Client: The target is a DKNYY family protein from Prevotellaceae: MVAMMGITQLTNAQRYEIDHDRVYFDRELLKYADAHTFRDLGCGYAKDMYNVYMDGRVLENVDPASFRLKESTSWRNRKGINEPLSSIRGYYKTKFNVYYGDKKIDAVPGSFKELGGGYAKDAFNVFYYGEKIKGAMATSFKYKGNGYAEDSFDVYYRGKKIE

The starting minibinder is: WSEQEIRGMEQTQEQMENMTISQAEKELRNLERALANEKDELIKSLTRPQISVAKLYIAKKKAKAQ

A model of the two together, with the target as the first chain:
């Protein structure tokens, strides 16, 4: 009884809860979480399109687009819930092109680099999950974590300029 | 000019059209800093034309403001 309840509670404990458009960890609001893309990965890990979380804390410098758990982390993770996302949502470049997932994007491969959190840039443009951010200044653009980024003129949250 | 160089110059021109003189000067300093810190010759070659365009448009804006 106790061992089965303990195992079930540990592996299926609902420490992450989604209520409407909000996500909670142990009843504390995850201010940055996007309920629509949120996935509980097990073992205290979760992610949405913007961040990866460990026990409710946003992991710095971890790209949710490419994040995956190791095979031995959880039995649930072996059923494809935690399959790698890099082939679909990650940035990839060749000698001549840059892609986000299967989509070719208008970036210069020689100057292209990922910034984290789905953000990337080349010499001219800034991208968020493969979509160009209109008006962003690549020369000064940097990722600040938790969905936030900035350039010399503006602050951006989840790929959109904050006014 | 190469396709990439032209793209960069056109983007800088478009960006500068929507800036005040102060904002444009800040972006020029960012471009100059980027060039000074850059080690890759391809990226340097893309940055130099952007600096030239920025200087031109700043001078234009200053002349118009007088």
């Amino acid at each position: 009884m106790v061992a089965m309840m303990g195992i079930t509670q540990l592996t299926n404990a609902q420490r992450y809860e989604i209520d409407h458009d909000r996500v909670y960890f142990d009843r504390e609001l995850l201010k940055y979480a996007d309920a629509h893309t949120f996935r509980d990965l097990g073992c205290g890990y979760a992610k949405d399109m913007y961040n990866v979380y460990m026990d409710g804390r946003v992991l710095e410098n971890v790209d949710p687009a490419s994040f995956r758990l190791k095979e031995s982390t959880s039995w649930r993770n072996r059923k494809g819930i935690n399959e790698p996302l890099s082939s679909i949502r990650g940035y990839y470049k060749t000698k001549f092109n840059v892609y986000y997932g299967d989509k070719k994007i208008d970036a210069v491969p020689g100057s292209f680099k990922e910034l984290g959190g789905g953000y990337a840039k080349d010499a001219f443009n800034v991208f968020y999950y493969g979509e160009k951010i209109k008006g962003a200044m690549a020369t000064s653009f940097k990722y600040k974590g938790n969905g936030y980024a900035e350039d010399s003129f503006d602050v951006y949250y989840r790929g959109k300029k904050i006014e | 000019w190469s396709e990439q160089e032209i793209r960069g110059m056109e983007q800088t021109q478009e960006q500068m059209e929507n800036m005040t003189i102060s904002q444009a000067e800040k972006e020029l300093r960012n471009l100059e800093r980027a060039l000074a810190n850059e080690k890759d010759e391809l990226i340097k070659s893309l940055t130099r034309p952007q600096i030239s365009v920025a200087k031109l448009y700043i001078a234009k804006k200053k002349a118009k403001a007088q």

Consultant: Every structure and outcome here is computed, with no lab measurement behind it.

Client: What happens with binder replacements Glu27 to Ser and Leu42 to Lys?

Consultant: The variant is a poorer predicted binder and has no reliable pose. In the parent, Glu27 on helix 2 hydrogen-bonds to target Thr139, while Leu42 on helix 3 grazes target Gly110. Serine may be too short for that bond, but either replacement could be responsible.

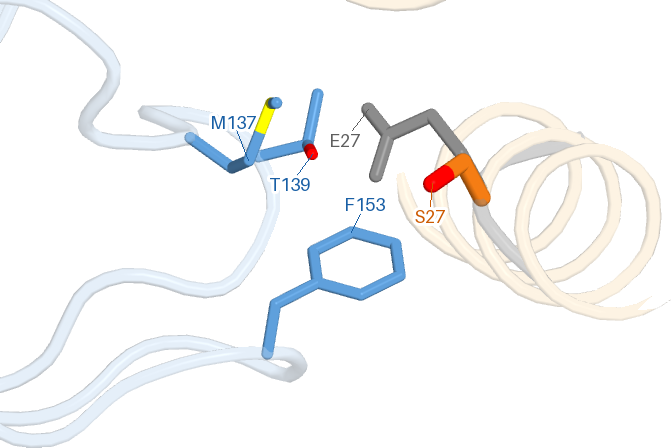
Glu27 to Ser on the parent's pose near target Met137, Thr139 and Phe153, with the old side chain gray, the new orange and target residues blue. Only one of the repeated predictions is pictured each time, with dashes for its possible hydrogen bonds; the text counts only contacts that most of the models share.

Client: And Met19 to Leu with Leu46 to Arg?

Consultant: Predicted affinity increases, so this becomes the parent. Loop residue 19 keeps target Met137 but loses Phe153 in this model, and residue 46 on helix 3 still lies against target Phe124. Binder Gln11 and Lys26 also lose contacts, so the contacts don't explain the gain.

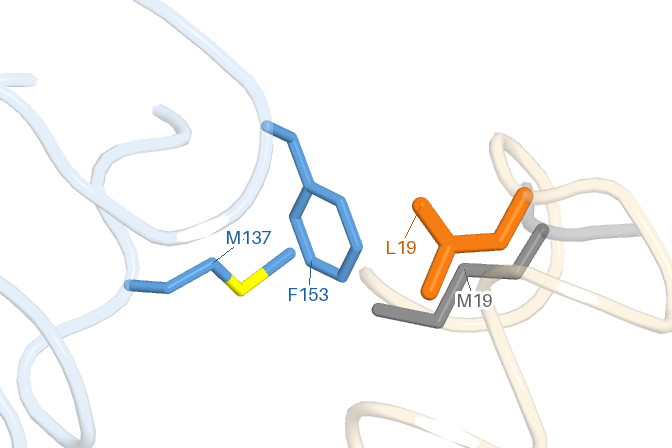
Met19 to Leu beside target Met137 and Phe153.

Client: Ile43 to Ala plus Thr47 to Asn?

Consultant: The modelled interaction gets much weaker, with no dependable placement. On helix 3, the parent's Ile43 rests against target Ser111 and Phe124, and Thr47 skims that same ring. Alanine would remove nonpolar bulk, though its effect can't be separated from asparagine's.

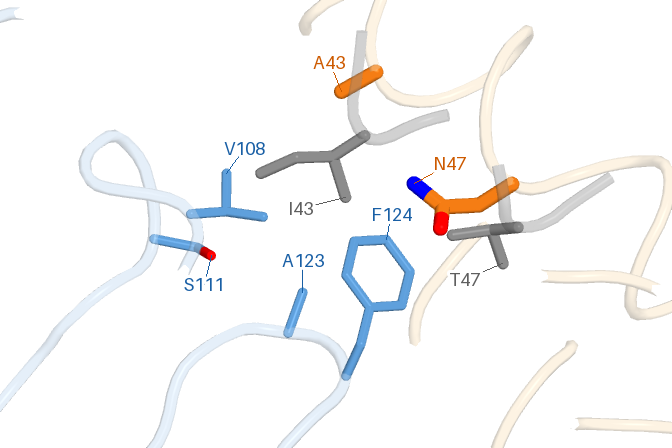
Ile43 to Ala and Thr47 to Asn on the parent's pose, near target Ser111 and Phe124.

Client: What about Asn30 to Glu?

Consultant: It is predicted to impair binding severely. Asn30 on helix 2 hydrogen-bonds to target Ser152, whereas the variant finds no convincing pose. Glutamate adds both length and charge, and either could upset that bond.

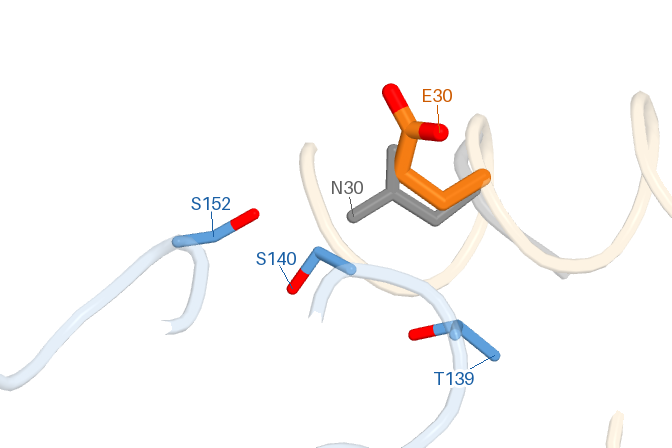
Asn30 to Glu on the parent's pose, near target Thr139, Ser140 and Ser152.

Client: Asn30 to Gln, then?

Consultant: This too is a far poorer predicted binder, with uncertain docking. Glutamine keeps the neutral amide but extends it by one carbon, suggesting that the bond to target Ser152 needs asparagine's shorter reach.

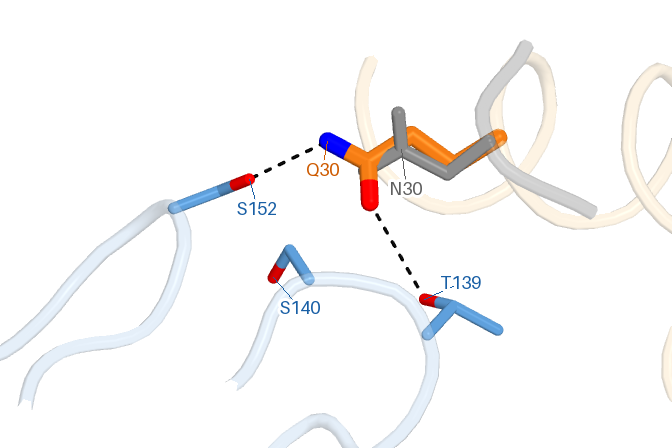
Asn30 to Gln near target Thr139, Ser140 and Ser152.

Client: How does Thr47 to Ile fare?

Consultant: Predicted affinity decreases sharply, and the pose becomes unreliable. Thr47 only brushes target Phe124, so that contact explains little. There may be no room for a larger side chain.

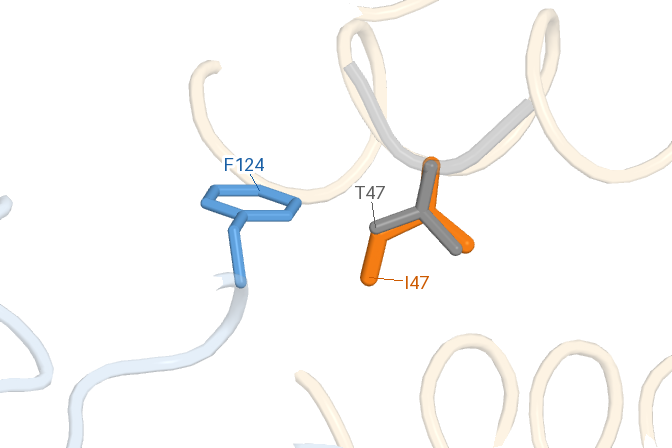
Thr47 to Ile on the parent's pose, beside target Phe124.

Client: And Leu42 to Tyr?

Consultant: The modelled interaction gets much stronger, and this variant is the new parent. Leucine has no consistent target contact, but tyrosine reaches target Val108, plausibly because its ring offers a longer, broader packing surface. Binder Glu14 also gains a salt bridge to target Lys134.

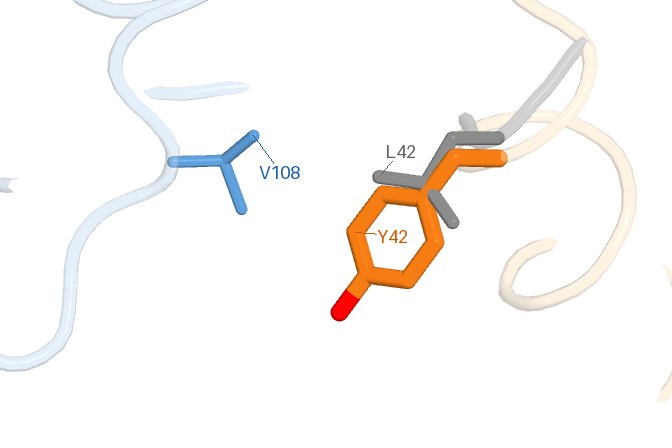
Leu42 to Tyr beside target Val108.

Client: Gln15 to Asp together with Leu19 to Met?

Consultant: By the model, that variant is far less likely to bind, and its position is unresolved. In this parent, Gln15 on helix 1 touches target Met137, and Leu19 meets both Met137 and Phe153. A short, charged aspartate may suit that greasy patch badly, but the pair leaves the cause open.

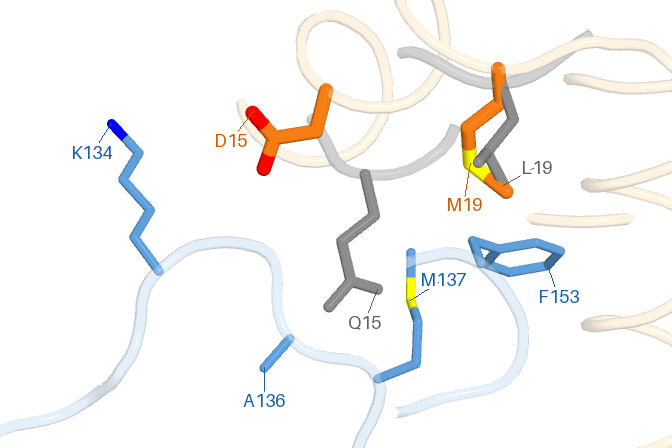
Gln15 to Asp and Leu19 to Met on the parent's pose, near target Ala136, Met137 and Phe153.

Client: What does Leu31 to Tyr do?

Consultant: Predicted affinity drops steeply. Leu31 on helix 2 sits against target Thr139, and with tyrosine no trustworthy pose emerges. The ring may be too bulky where leucine already reaches the target.

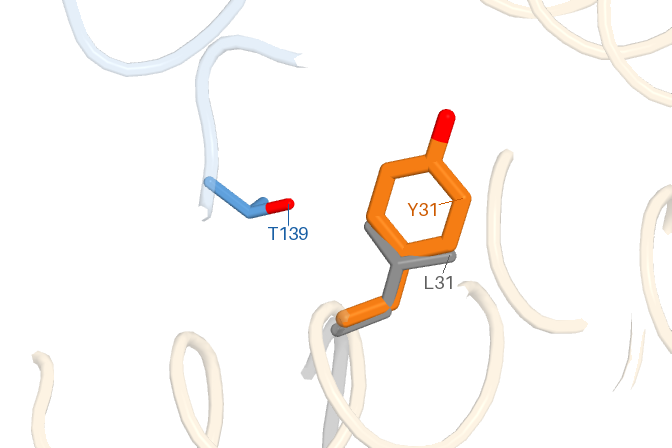
Leu31 to Tyr beside target Thr139.

Client: Glu27 to Met?

Consultant: It is a much poorer predicted binder, lacking a settled pose. Glu27 hydrogen-bonds to target Thr139 and leans on Phe153. Methionine has similar length but no carboxylate, so the polar tip probably matters.

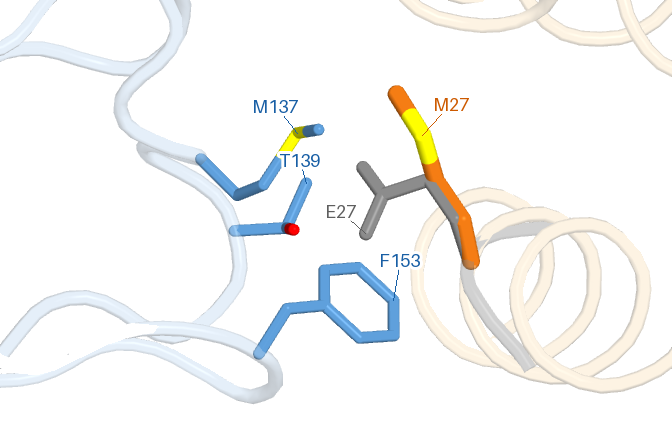
Glu27 to Met on the parent's pose, near target Met137, Thr139 and Phe153.

Client: How about Gln11 to Ala?

Consultant: The modelled interaction weakens greatly, and the docking is uncertain. From helix 1, Gln11 hydrogen-bonds to target Asn125 and the backbone of Phe124. Alanine's methyl group can do neither, which likely removes an anchor.

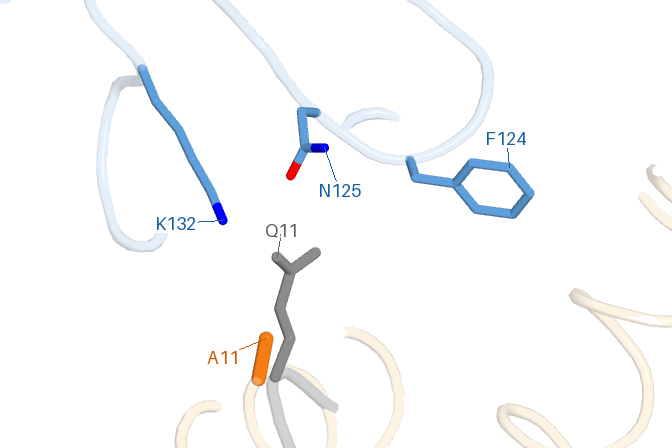
Gln11 to Ala on the parent's pose, near target Phe124, Asn125 and Lys132.

Client: And Ile43 to Trp?

Consultant: This is predicted to impair binding heavily, leaving no credible pose. Ile43 nestles among target Val108, Ser111 and Phe124, a space that tryptophan probably overfills.

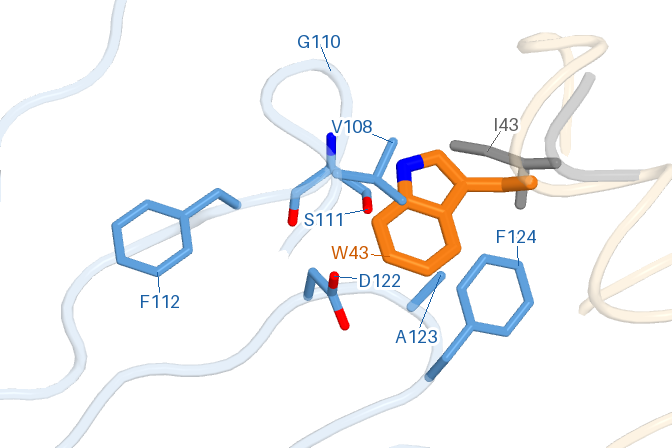
Ile43 to Trp on the parent's pose, near target Val108, Ser111 and Phe124.

Client: Gln11 to Arg combined with Ile43 to Leu?

Consultant: Predicted affinity falls a long way, again without a reliable pose. Arginine may not reproduce glutamine's hydrogen bonds to target Phe124 and Asn125, and leucine branches differently from the isoleucine beside target Val108. Either could account for it.

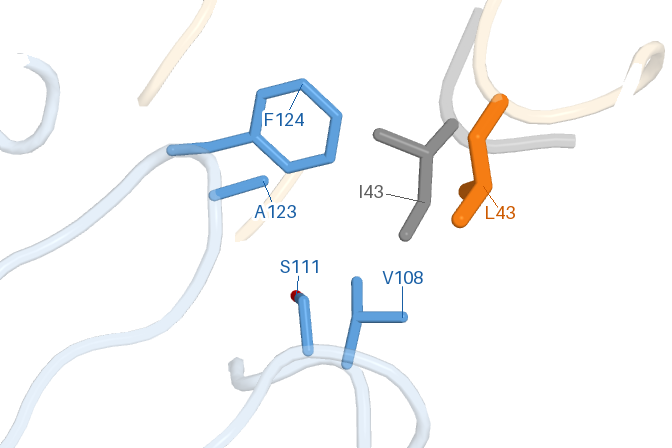
Ile43 to Leu on the parent's pose, near target Val108, Ser111 and Phe124.

Client: Glu27 to Thr with Arg46 to Phe?

Consultant: The model makes this variant much less likely to bind and cannot place it firmly. Threonine may fall short of target Thr139, while a rigid ring replaces the flexible arginine against target Phe124. Their effects aren't separable.

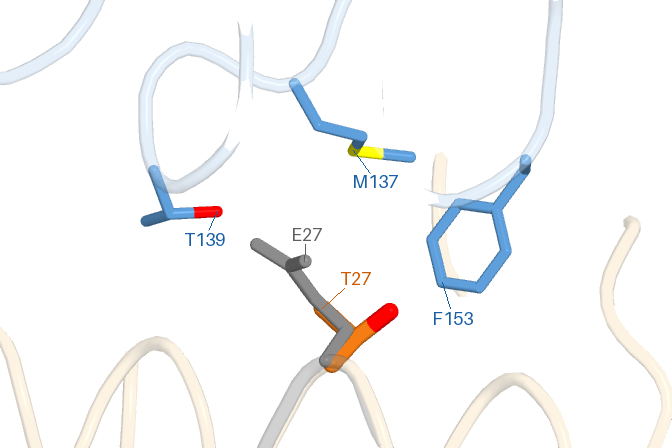
Glu27 to Thr on the parent's pose, near target Met137, Thr139 and Phe153.

Client: What of Asn30 to Phe?

Consultant: A far poorer predicted binder results, with no clear pose. Asn30 touches target Thr139 while bonding to Ser152. Phenylalanine is bigger and cannot form that bond, consistent with a snug polar site.

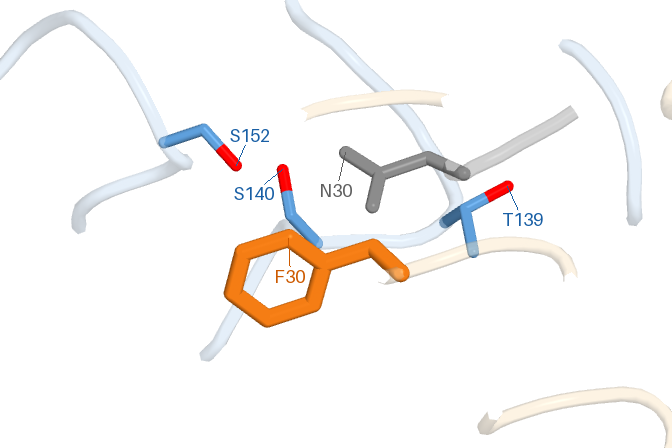
Asn30 to Phe near target Thr139, Ser140 and Ser152.

Client: And Arg46 to Leu?

Consultant: It is predicted to improve binding and is carried forward. The restored leucine contacts target Ala123 as well as Phe124, and a compact nonpolar side chain plausibly suits both. Binder Gln4 gains contacts with target Ala107 and Val108 and a hydrogen bond to the Phe96 backbone. Meanwhile, binder Leu19 loosens from target Met137 and Phe153, and binder Glu27 from Phe153. Arginine therefore may not have been what helped the earlier pair.

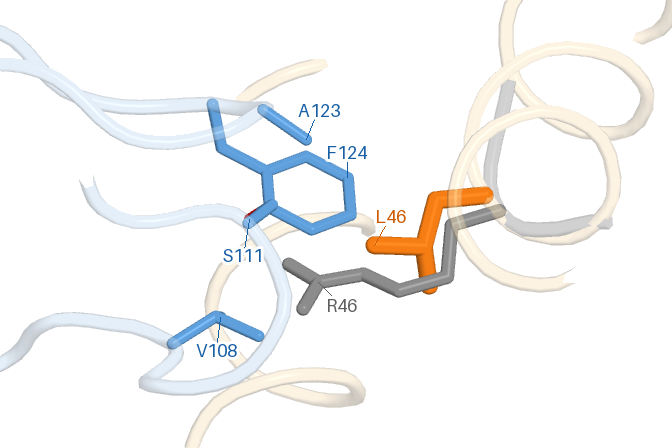
Arg46 to Leu, with the old binder laid onto the new pose, near target Ala123 and Phe124.

Client: Leu19 to Tyr?

Consultant: The modelled interaction gets much weaker. Leucine now only skims target Met137 and Phe153, and tyrosine skims just Met137. Binder Gln11 gains a hydrogen bond to target Lys132, but binder Gln15 loses one to the backbone of target Ala136. The ring may shift helix 1 without adding useful packing.

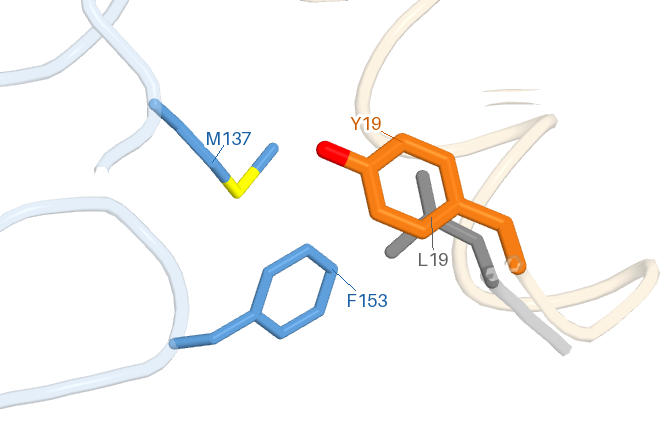
Leu19 to Tyr near target Met137 and Phe153.

Client: What happens with Lys64 to Ala?

Consultant: Predicted affinity decreases greatly, and the pose is no longer dependable. Lys64, near the end of helix 3, has no lasting target contact, so the contacts don't explain this.

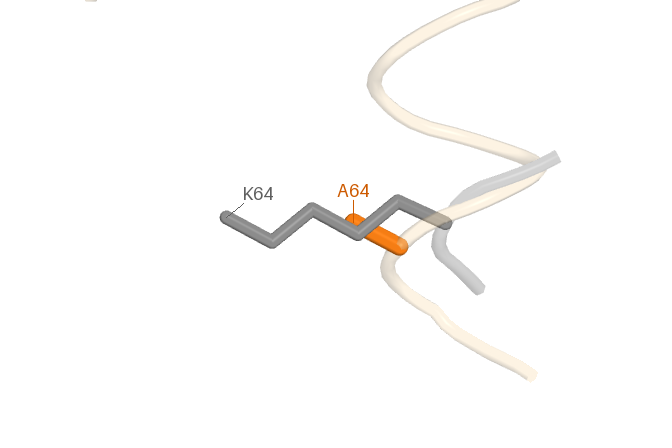
Lys64 to Ala, with no target residue close enough to be drawn.

Client: Arg7 to Glu and Leu31 to His?

Consultant: That variant is far less likely to bind, by the model, and has no firm placement. Arg7 on helix 1 forms a salt bridge with target Asp106, which glutamate would be expected to repel. Histidine also puts a polar ring where leucine meets target Thr139, so neither takes the blame alone.

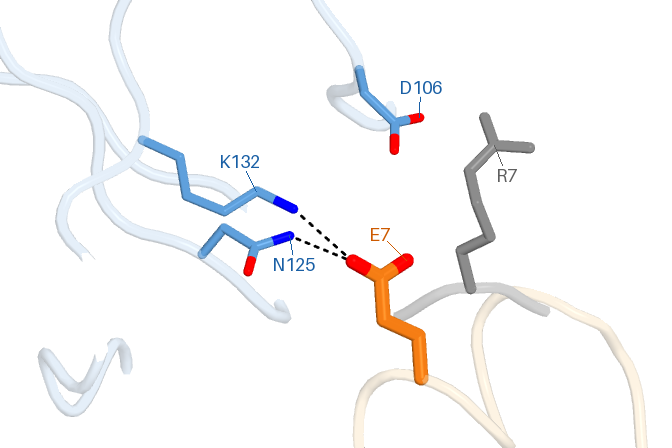
Arg7 to Glu near target Asp106, Asn125 and Lys132.

Client: Which design comes out best overall?

Consultant: The one keeping Met19 to Leu and Leu42 to Tyr, with Leu46 restored. It is a far better predicted binder than the start, with a confidently modelled interface: WSEQEIRGMEQTQEQMENLTISQAEKELRNLERALANEKDEYIKSLTRPQISVAKLYIAKKKAKAQ

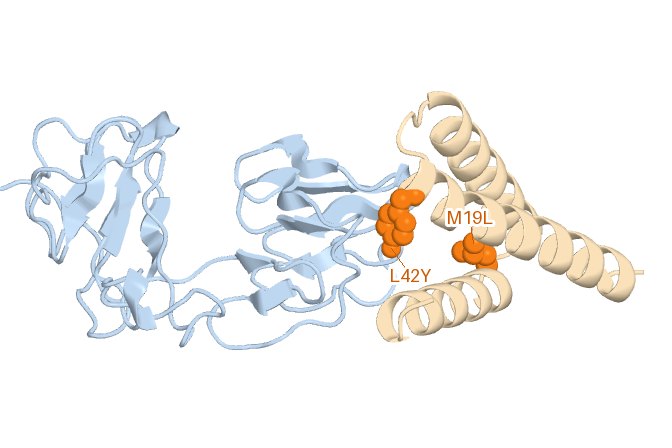
The whole final complex, target pale blue and binder pale orange, with side chains that differ from the start as orange spheres.

Client: So what does this target want from a binder?

Consultant: The predictions favor nonpolar packing around target Phe124, flanked by well-placed polar groups. On binder helix 3, that means leucine at 46 and tyrosine at 42, which gives the largest predicted gain and ends up against target Gly110. Ile43 and Thr47 seem best retained, although neither is a steady contact in the final model.

On helix 1, they favor Gln11 bonding to target Phe124 and Asn125. Arg7 pairs with target Asp106 and Gln15 bonds to target Ala136, though neither is varied alone. On helix 2, they favor a carboxylate at 27 and leucine at 31 for target Thr139, and a short amide at 30 for target Ser152.

They disfavor large rings at binder positions 19, 30, 31 and 43, lengthening Asn30, and removing the polar tips of Gln11 or Glu27. Since even replacing the remote Lys64 unsettles the pose, some of these penalties may reflect a fragile prediction as much as local chemistry.